Ferritin, from Archaea (target; the sequence may be one domain of it): MKPGKKTGELMNVQVTQEFLAAYKYFGMAAYFDSQSLQGFAHWMKVQAKEELSHAMKFYEHLHDRGSTVSLGSIEKQETNFASALAAVQEALAHEQRVTILINAIAEASEQEKDYPSRNFIGWFIAEQVEEESSAYLLIEQVKMVGESKPSLLMLDRKLAKRE
Starting minibinder, 86 residues: SMSPEERAEVQRRLFMRLMLLLQILLDEAQDPAEKADLQSIMRRAEAAYRAGELREFMEDVRGTTTNPEVRMIVEEGLAMAEAADQ

Predicted starting complex, target first:
């Protein structure tokens, strides 16, 4: 059974938005690599791969529901930031914007009584709680260690272990 | 020159930084003697923080530790404490 009209439109836009999320995290990774903070860059690359899997979840759901996936354009993403703190703050701001989009899909699915979509989006509702929490923790860790290179390099080693 | 609230916040940040970085070293440590040493340093840091003696503790550790990474952690912490006093 096809998604509700609004729900299907929003989920289709979300496929592109999840690819944009991956592209944004790759931009942050490029920044951290340019600063010789390869653990931070690794953390961002792991997140970028997760965003690609999120895009595929939306893609496959739309296909399984008999909808044609359409892709929008993806705008240029930043590869330069004022500091490590600025980059990780952008990661949180990005996740907060995605949460708004996920919530809009949930609302549309409820209004249209699109129960398969409502059940599907529940995974993303929970995922966004984790995503915002992880980004917030990273910000707090950067604030705690300070912006000196020796301090950031110690945190960098911890972040390099993300799987 | 700082208010009591500002001084307390500086001490809290120095303590939280110290404990985070020591935990990173503890998580990486494989040798039981090294782990025990790091755990001891962390307990002493907590006691020093509660006693309002964190700077003196870091100065002592800087002078006595044989772990170069612990030395770097406390040296940076002392530099941050000095910067906050200015």
């Amino acid at each position: 059974m096809k998604p509700g009209k609004k729900t299907g439109e929003l989920m289709n836009v979300q496929v592109t938005q999840e690819f944009l999320a991956a592209y944004k995290y790759f931009g942050m990774a490029a920044y951290f690599d340019s600063q010789s903070l390869q653990g931070f860059a690794h953390w961002m690359k792991v997140q970028a791969k997760e965003e690609l899997s999120h895009a595929m979840k939306f893609y496959e759901h739309l296909h399984d529901r008999g909808s044609t996936v359409s892709l929008g354009s993806i705008e240029k993403q930043e590869t330069n930031f004022a500091s490590a703190l600025a980059a990780v703050q952008e990661a949180l701001a990005h996740e907060q914007r995605v949460t708004i989009l996920i919530n809009a899909i949930a609302e549309a699915s409820e209004q249209e009584k699109d129960y398969p979509s409502r059940n599907f989006i529940g995974w993303f509702i929970a995922e966004q709680v984790e995503e915002e929490s992880s980004a917030y923790l990273l910000i707090e860790q950067v604030k705690m260690v300070g912006e000196s290179k020796p301090s950031l390099l110690m945190l960098d080693r911890k972040l390099a272990k993300r799987e | 020159s700082m208010s009591p609230e500002e001084r307390a916040e500086v001490q809290r940040r120095l303590f939280m930084r110290l404990m985070l970085l020591l935990q990173i070293l503890l998580d990486e440590a494989q040798d039981p003697a090294e782990k025990a040493d790091l755990q001891s340093i962390m307990r002493r840091a907590e006691a020093a923080y509660r006693a309002g003696e964190l700077r003196e503790f870091m100065e002592d550790v800087r002078g006595t530790t044989t772990n170069p990474e612990v030395r770097m952690i406390v040296e940076e912490g002392l530099a941050m404490a000095e910067a906050a006093d200015q």

Ferritins are iron-storage proteins. The site used here lies near the end of the target chain, on two helical stretches joined by a short loop. Gln141, Met144 and Val145 sit on the first, Ser148 is in the loop, and Pro150, Ser151, Met154, Leu155, Arg157, Lys158 and Lys161 follow on the second. The surface is greasy in the middle and positively charged towards Lys161.

The starting binder covered this site with its helices 1 and 4. On helix 1, Met16, Arg17, Leu20, Leu21, Ile24 and Leu25 lay over the greasy part, and Glu28 paired with Arg157 and Lys161. On helix 4, Glu69 paired with Arg157, Met72 and Ile73 lay against Met154, and Glu76 reached Ser148 and Pro150.

Structures and effects alike were computed, by comparing the interfaces a model predicted for each design and its template; nothing was measured. The template is the best design so far, and it changes only when a new design improves on it.

## Design 1: Arg13Gln and Ile24Leu

Both mutations were on helix 1 of the binder. Arg13 had no steady contact with the target, while Ile24 lay against the target's Lys158. As a result of Arg13Gln and Ile24Leu, predicted affinity decreased sharply, and the template stayed as it was. Gln13 still touched nothing steadily. Leu24 kept Lys158 and even added Met154, so the contacts do not explain the size of the drop.

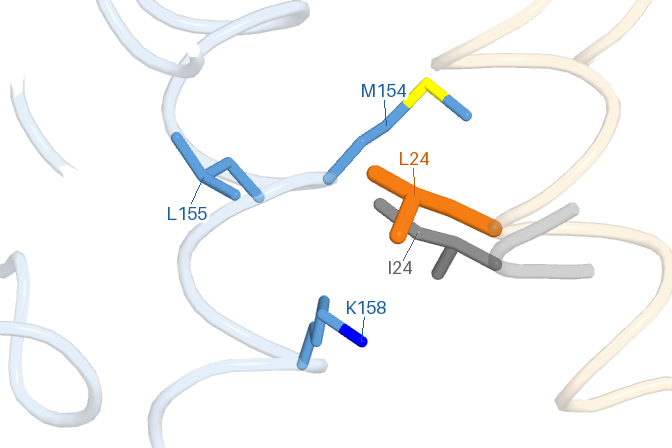
Ile24Leu near the target's Met154, Leu155 and Lys158, with the old side chain in gray, the new one in orange and the target's residues in blue. The close-ups each come from a single predicted structure, whose polar contacts are dashed; the discussion ignores those that don't recur across predictions.

## Design 2: Glu69Asp and Glu76Leu

Both positions are on helix 4. Glu69 formed a salt bridge with the target's Arg157; Glu76 hydrogen-bonded to Ser148 and rested on Pro150. On this prediction, Glu69Asp with Glu76Leu would make binding much weaker, so neither was kept. Asp69 held the salt bridge. Leu76 stayed on Pro150 but lost the hydrogen bond to Ser148, probably a cost, since a leucine side chain cannot form one.

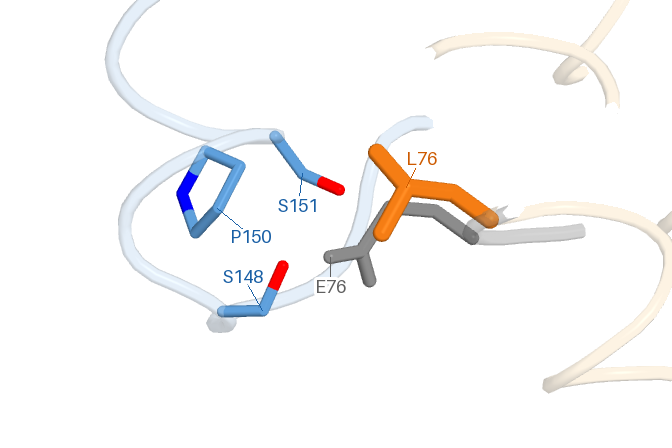
Glu76Leu beside the target's Ser148, Pro150 and Ser151.

## Design 3: Arg17Leu, Leu20Phe and Glu76Gln

Arg17 lay along the target's Met144 and Val145 and hydrogen-bonded to Ser151. Leu20 covered Gln141, Met144 and Val145, and Glu76 contacted Ser148 and Pro150. Variant Arg17Leu, Leu20Phe, Glu76Gln on the binder; predicted affinity decreased relative to the template, which was retained. Phe20 kept its old contacts and added Leu155 and Lys158. Leu17, however, touched only Val145, and Gln76 hydrogen-bonded to Ser151 instead of Ser148. The binder's Met16 and Leu21 also lost contacts, with Met144 and Val145 respectively. Losing the polar end of Arg17 may have outweighed what Phe20 added, but the three mutations were not separated.

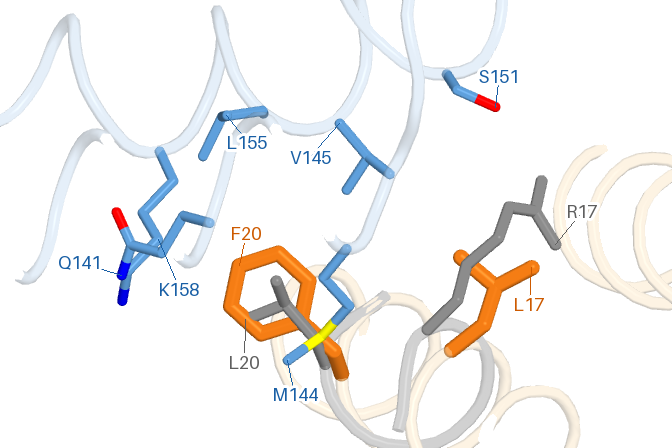
Leu20Phe and Arg17Leu, with the target's Gln141, Met144, Val145, Ser151, Leu155 and Lys158.

## Design 4: Leu20Gln, Leu25Gly and Glu76Pro

Leu20 sat on the target's Gln141, Met144 and Val145, Leu25 on Met154, and Glu76 at Ser148 and Pro150. As a result of Leu20Gln, Leu25Gly and Glu76Pro, predicted affinity fell by a large margin, and the template was unchanged. The model could not settle on a placement for this binder, so there are no new contacts to read. Glycine and proline both tend to destabilize helices, which may have contributed.

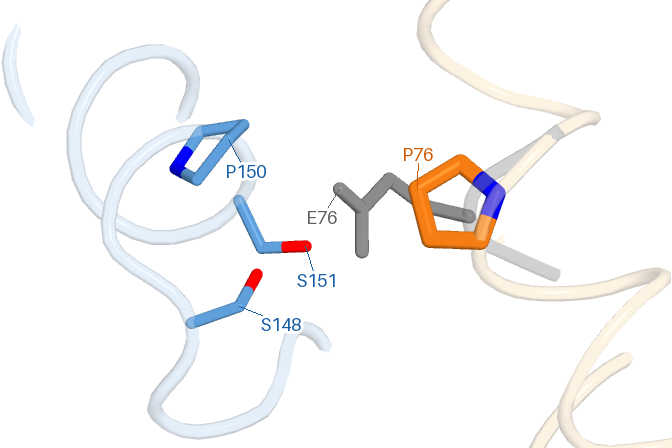
Glu76Pro laid onto the earlier design's pose, near the target's Ser148, Pro150 and Ser151.

## Design 5: Leu20Asn, Leu21Phe and Met72Asp

All three residues were greasy and faced the target: Leu20 on Gln141, Met144 and Val145, Leu21 on Val145 and Met154, and Met72 on Met154. On this prediction, Leu20Asn, Leu21Phe and Met72Asp together would make binding far weaker, and the template stood. The binding pose was again uncertain. A plausible reason is that asparagine and aspartate put polar groups against a greasy surface; Phe21 cannot be judged apart from them.

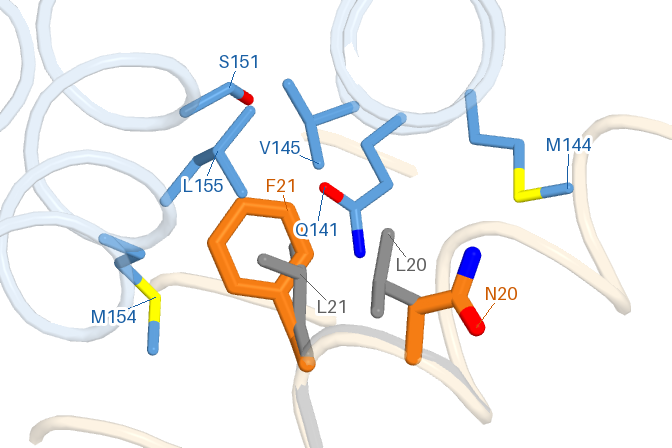
Leu20Asn and Leu21Phe laid onto the earlier design's pose, with the target's Gln141, Met144, Val145, Ser151, Met154 and Leu155.

## Design 6: Glu28Asp and Glu69Arg

These mutations touched the charged end of the site. Glu28 bridged the target's Arg157 and Lys161, and Glu69 also paired with Arg157. Variant Glu28Asp, Glu69Arg on the binder; predicted affinity decreased relative to the template, and neither mutation was carried forward. Asp28 kept both salt bridges, and the binder's Ile24 gained contact with Met154. Arg69, though, now sat close to Arg157, and repulsion between the two positive charges is the likely cost.

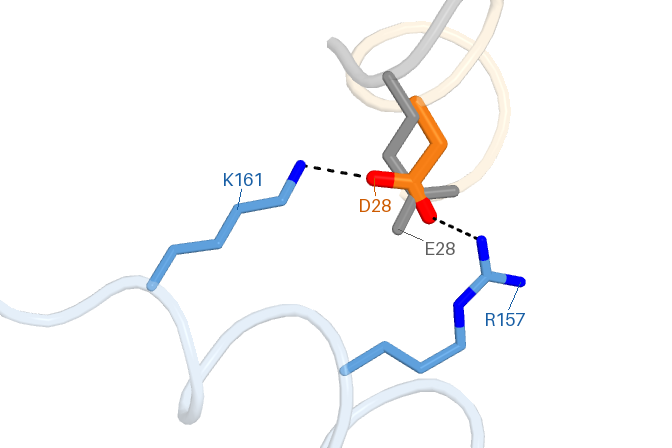
Glu28Asp facing the target's Arg157 and Lys161.

## Design 7: Arg13Gln and Glu76Gln

Arg13 made no steady contact. Glu76 hydrogen-bonded to the target's Ser148 and lay on Pro150. As a result of Arg13Gln and Glu76Gln, predicted affinity decreased, leaving the template in place. Gln13 remained without steady contact, while Gln76 moved its hydrogen bond to Ser151 and gave up Pro150. That lost contact may account for the drop, though Arg13Gln was not tested alone.

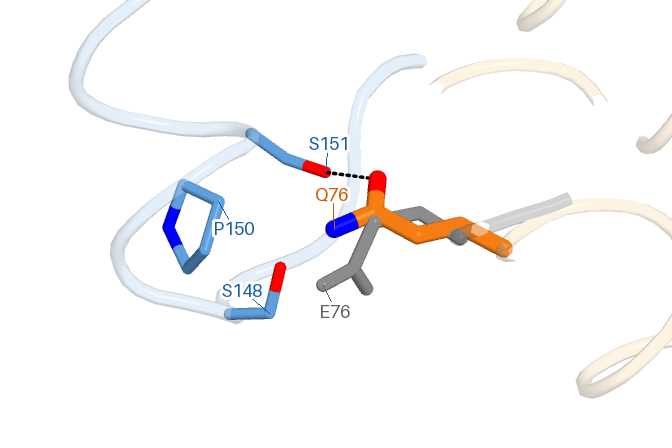
Glu76Gln near the target's Ser148, Pro150 and Ser151.

## Design 8: Glu69Pro and Glu76Lys

Two acidic residues on helix 4 were replaced: Glu69, paired with the target's Arg157, and Glu76, in contact with Ser148 and Pro150. On this prediction, Glu69Pro with Glu76Lys would make binding much weaker, and the template was kept. No reliable pose emerged, so the new contacts are unknown. Proline at 69 removed the negative charge that had faced Arg157, a likely part of the loss.

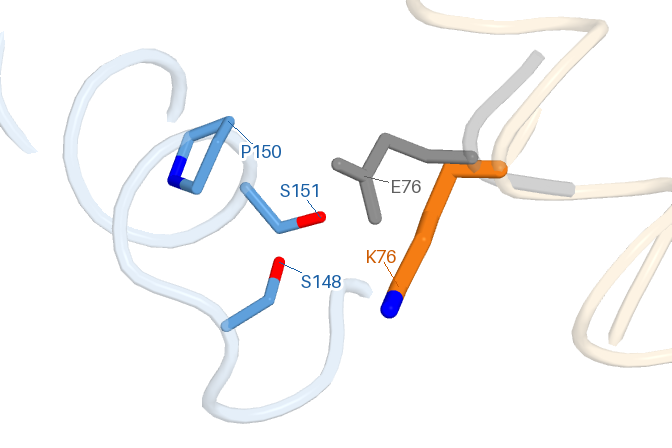
Glu76Lys near the target's Ser148, Pro150 and Ser151.

## Design 9: Arg17Ala and Glu69Arg

Arg17 contacted the target's Met144 and Val145 and hydrogen-bonded to Ser151; Glu69 held the salt bridge to Arg157. Variant Arg17Ala, Glu69Arg on the binder; predicted affinity decreased greatly relative to the template, which did not change. The model gave no dependable placement. Alanine is too short and too plain to replace arginine's contacts, and Arg69 would again bring positive charge towards Arg157. The design does not show which mattered more.

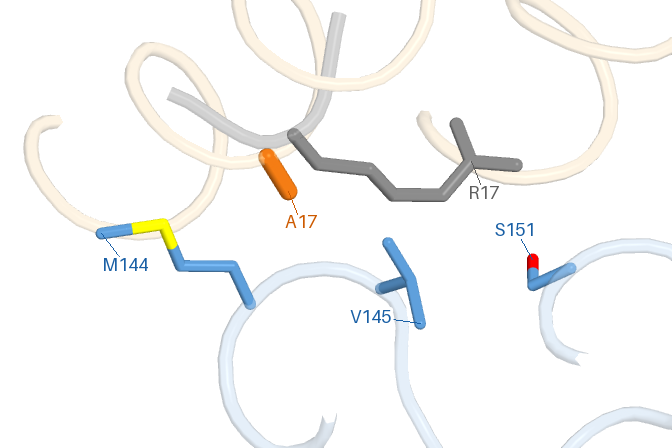
Arg17Ala with the target's Met144, Val145 and Ser151.

## Design 10: Glu28Arg and Met72Leu

Glu28 paired with the target's Arg157 and Lys161, and Met72 rested on Met154. As a result of Glu28Arg and Met72Leu, predicted affinity dropped heavily, and both were discarded. The pose was too uncertain to read. Reversing the charge at 28, opposite two basic residues, is the probable main problem; leucine at 72 is a milder change whose own effect stays unknown.

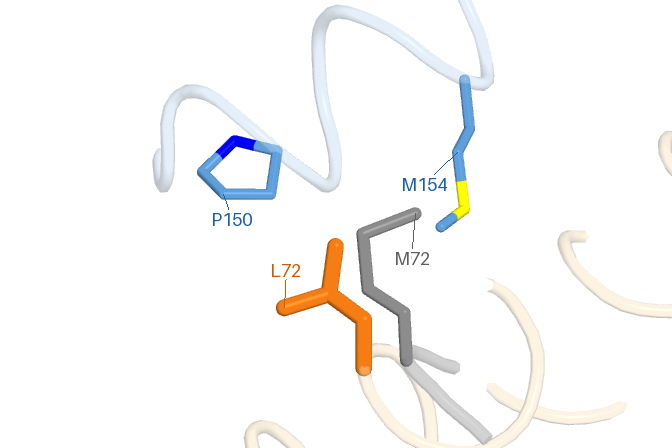
Met72Leu near the target's Pro150 and Met154.

## Design 11: Met16Lys and Leu25Ala

Both positions are on helix 1. Met16 lay on the target's Met144, and Leu25 on Met154. On this prediction, Met16Lys with Leu25Ala would make binding stronger, and both mutations entered the template. Lys16 still covered Met144, while Ala25 made only marginal contact with Met154. Around them, the binder's Ile24 and Glu69 gained contact with Met154, and Glu28 with Arg157. Perhaps the smaller Ala25 let its neighbors settle closer, but the two mutations were not tested separately.

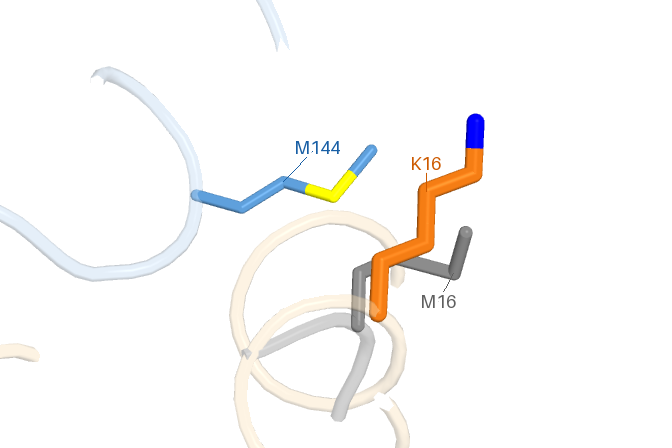
Met16Lys against the target's Met144.

## Design 12: Lys16Tyr, Glu28Arg and Glu69Leu

In the new template, Lys16 lay on the target's Met144. Glu28 and Glu69 both paired with Arg157, and Glu69 also touched Met154. Variant Lys16Tyr, Glu28Arg, Glu69Leu on the binder; predicted affinity decreased steeply relative to the template, which was left alone. No trustworthy pose was found. Two negative charges facing Arg157 had gone, one of them replaced by a positive charge, which probably explains much of the loss. Tyr16 cannot be judged from this design.

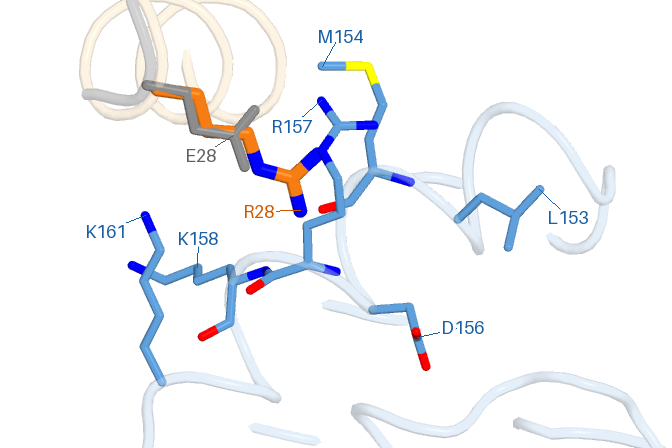
Glu28Arg laid onto the earlier design's pose, with the target's Arg157, Lys158 and Lys161 among the residues nearby.

## Design 13: Leu20Phe and Glu28Arg

Leu20 touched the target's Gln141 and Met144 in this template, and Glu28 paired with Arg157. As a result of Leu20Phe and Glu28Arg, predicted affinity decreased by a wide margin, and the template remained. The pose was again unsettled. Arg28 would bring like charge to Arg157, the likelier source of trouble, but this design alone cannot clear Phe20.

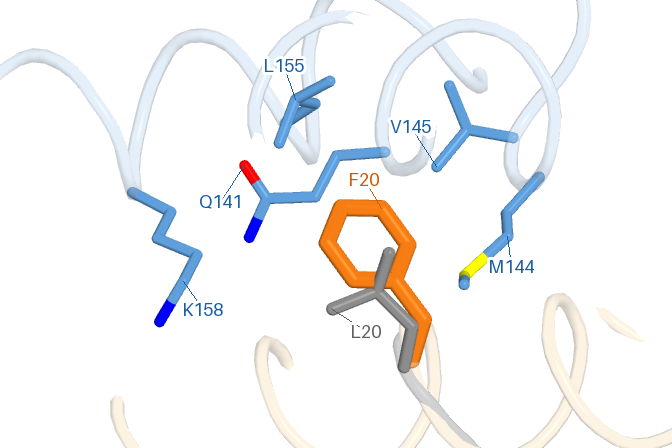
Leu20Phe laid onto the earlier design's pose, near the target's Gln141, Met144, Val145, Leu155 and Lys158.

## Design 14: Arg13Ala and Leu20Phe

Arg13 only grazed the target's Lys143, and Leu20 covered Gln141 and Met144. On this prediction, Arg13Ala with Leu20Phe would make binding stronger, and both joined the template. Ala13 had no steady contact. Phe20 reached Gln141, Met144, Val145, Leu155 and Lys158, and the binder's Arg17 gained a hydrogen bond to the backbone of Val145. The larger aromatic ring probably helped by covering more of the greasy surface, although Arg13Ala may have contributed too.

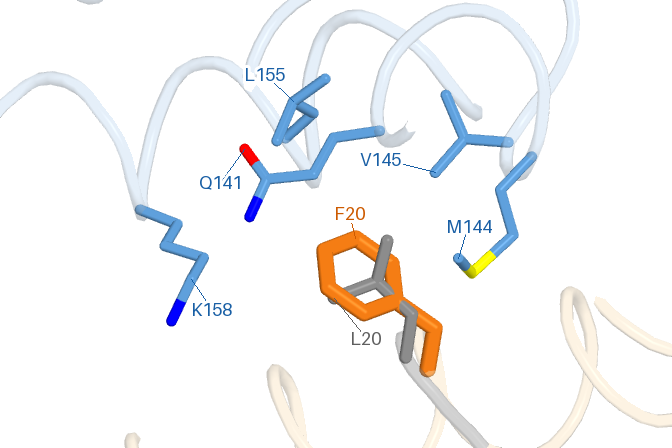
Leu20Phe with the target's Gln141, Met144, Val145, Leu155 and Lys158.

## Design 15: Asp37Glu, Arg55Glu and Glu69Asp

Asp37 on helix 2 and Arg55 on helix 3 had no steady contact with the target. Glu69 touched Met154 and paired with Arg157. Variant Asp37Glu, Arg55Glu, Glu69Asp on the binder; predicted affinity increased relative to the template, and all three were carried forward. Asp69 kept both of its contacts, and Glu37 and Glu55 still touched nothing steadily. Elsewhere, the binder's Glu28 regained its salt bridge to Lys161, while Glu76 lost a hydrogen bond to Ser151. The regained salt bridge may have helped, but the contacts do not show which mutation brought the gain.

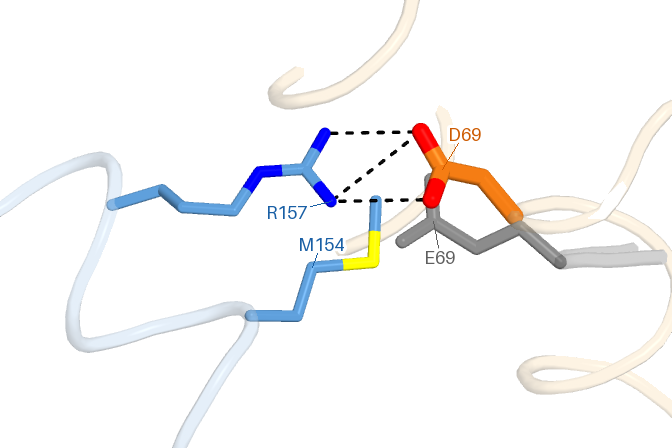
Glu69Asp beside the target's Met154 and Arg157.

## Design 16: Phe20Ser, Leu21Ile and Ile24Gln

Phe20 spanned the target's Gln141, Met144, Val145, Leu155 and Lys158. Leu21 lay on Val145 and Met154, and Ile24 on Met154 and Lys158. As a result of Phe20Ser, Leu21Ile and Ile24Gln, predicted affinity decreased very strongly, and the template held. The model no longer placed the binder with any certainty. Serine and glutamine are polar, and serine is also small, so both probably suit this greasy patch poorly. Leu21Ile is a subtler change that was not isolated.

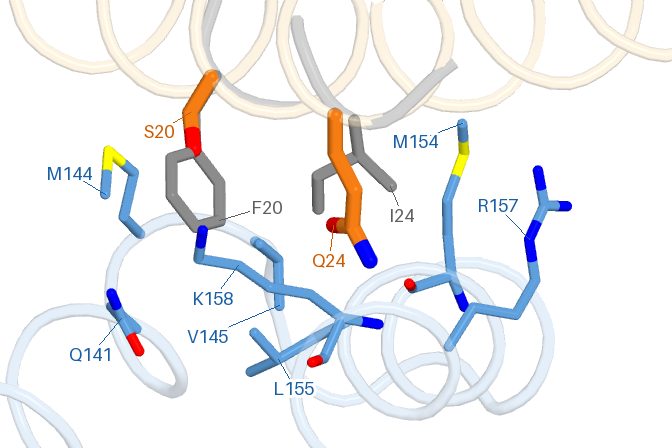
Phe20Ser and Ile24Gln laid onto the earlier design's pose, with the target's Met144, Val145, Met154, Leu155 and Lys158 among the residues nearby.

## Design 17: Lys16Ala and Phe20Leu

Lys16 lay on the target's Met144, and Phe20 covered its five residues from Gln141 to Lys158. On this prediction, Lys16Ala with Phe20Leu would make binding weaker, and the template was retained. Ala16 still touched Met144. Leu20 kept Gln141, Met144 and Val145 but lost Leu155 and Lys158; the binder's Ile24 picked up Leu155, and Glu76 let go of Pro150. The smaller side chain at 20 is a likely cause, with some doubt left over Lys16Ala.

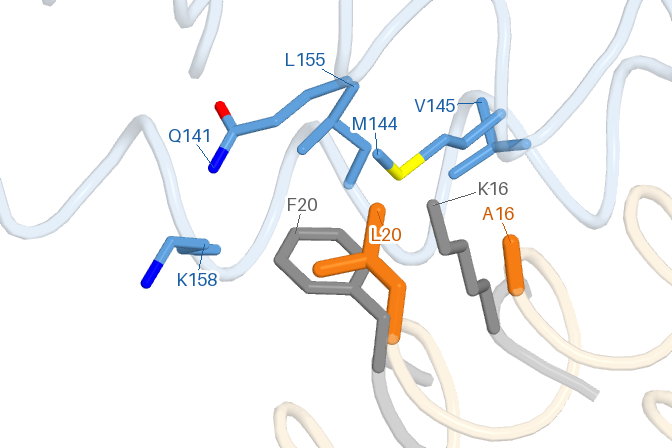
Phe20Leu and Lys16Ala, with the target's Gln141, Met144, Val145, Leu155 and Lys158.

## Design 18: Asp69Glu and Met72Gly

Asp69 touched the target's Met154 and paired with Arg157, while Met72 lay on Pro150 and Met154. Variant Asp69Glu, Met72Gly on the binder; predicted affinity decreased relative to the template, and neither was adopted. Glu69 kept both contacts, but Gly72, having no side chain, made no steady contact. The binder's Glu28 lost Lys161, and Glu76 gained a hydrogen bond to Ser151. The empty space at 72 is the likeliest cost.

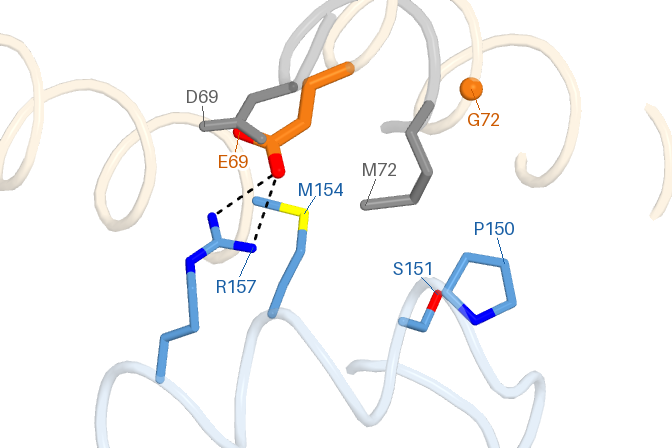
Asp69Glu and Met72Gly, with the target's Pro150, Ser151, Met154 and Arg157.

## The final design

The best design was the template set by design 15, predicted to bind much more strongly than the start. It carries Arg13Ala, Met16Lys, Leu20Phe, Leu25Ala, Asp37Glu, Arg55Glu and Glu69Asp.

Final design: SMSPEERAEVQRALFKRLMFLLQIALDEAQDPAEKAELQSIMRRAEAAYRAGELEEFMEDVRGTTTNPDVRMIVEEGLAMAEAADQ

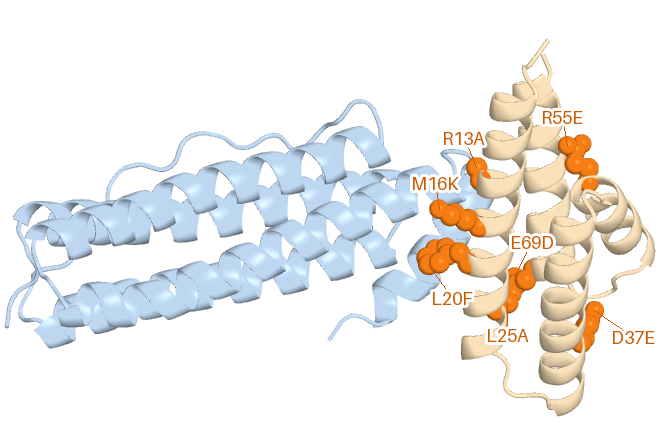
The whole final complex, with the target in pale blue, the binder in pale orange and the side chains that differ from the start as orange spheres.

## What this target wants from a binder

The predictions favor a greasy core on helix 1 of the binder. Position 20 is central: phenylalanine reached furthest across the target's Met144, Val145 and Leu155, and polar replacements there appeared only in designs that lost heavily. Its benefit still depended on its partners, since Phe20 also appeared in two weaker designs. Leucine at 21 and isoleucine at 24 are best kept, as every design that changed them fell far behind, though never through one mutation alone. At 25, alanine was tolerated alongside Met16Lys.

Arginine at 17 combines greasy contact with hydrogen bonding, and both designs that replaced it were weaker. On helix 4, methionine at 72 fills the space over Pro150 and Met154; aspartate, leucine and glycine there all came with losses. Ile73 touches Met154 but was never varied.

The basic end of the target calls for acidic side chains at 28 and 69. Arginine at either position was predicted to be weaker each time, always beside other mutations. Aspartate can keep the salt bridge at 69, but the choice between it and glutamate is not settled. Glutamate at 76 is also favored, since leucine, glutamine, proline and lysine all appeared in weaker designs. What to avoid, then, is positive charge facing Arg157 and Lys161, polar or undersized residues over the greasy center, and proline or glycine within the contacting helices.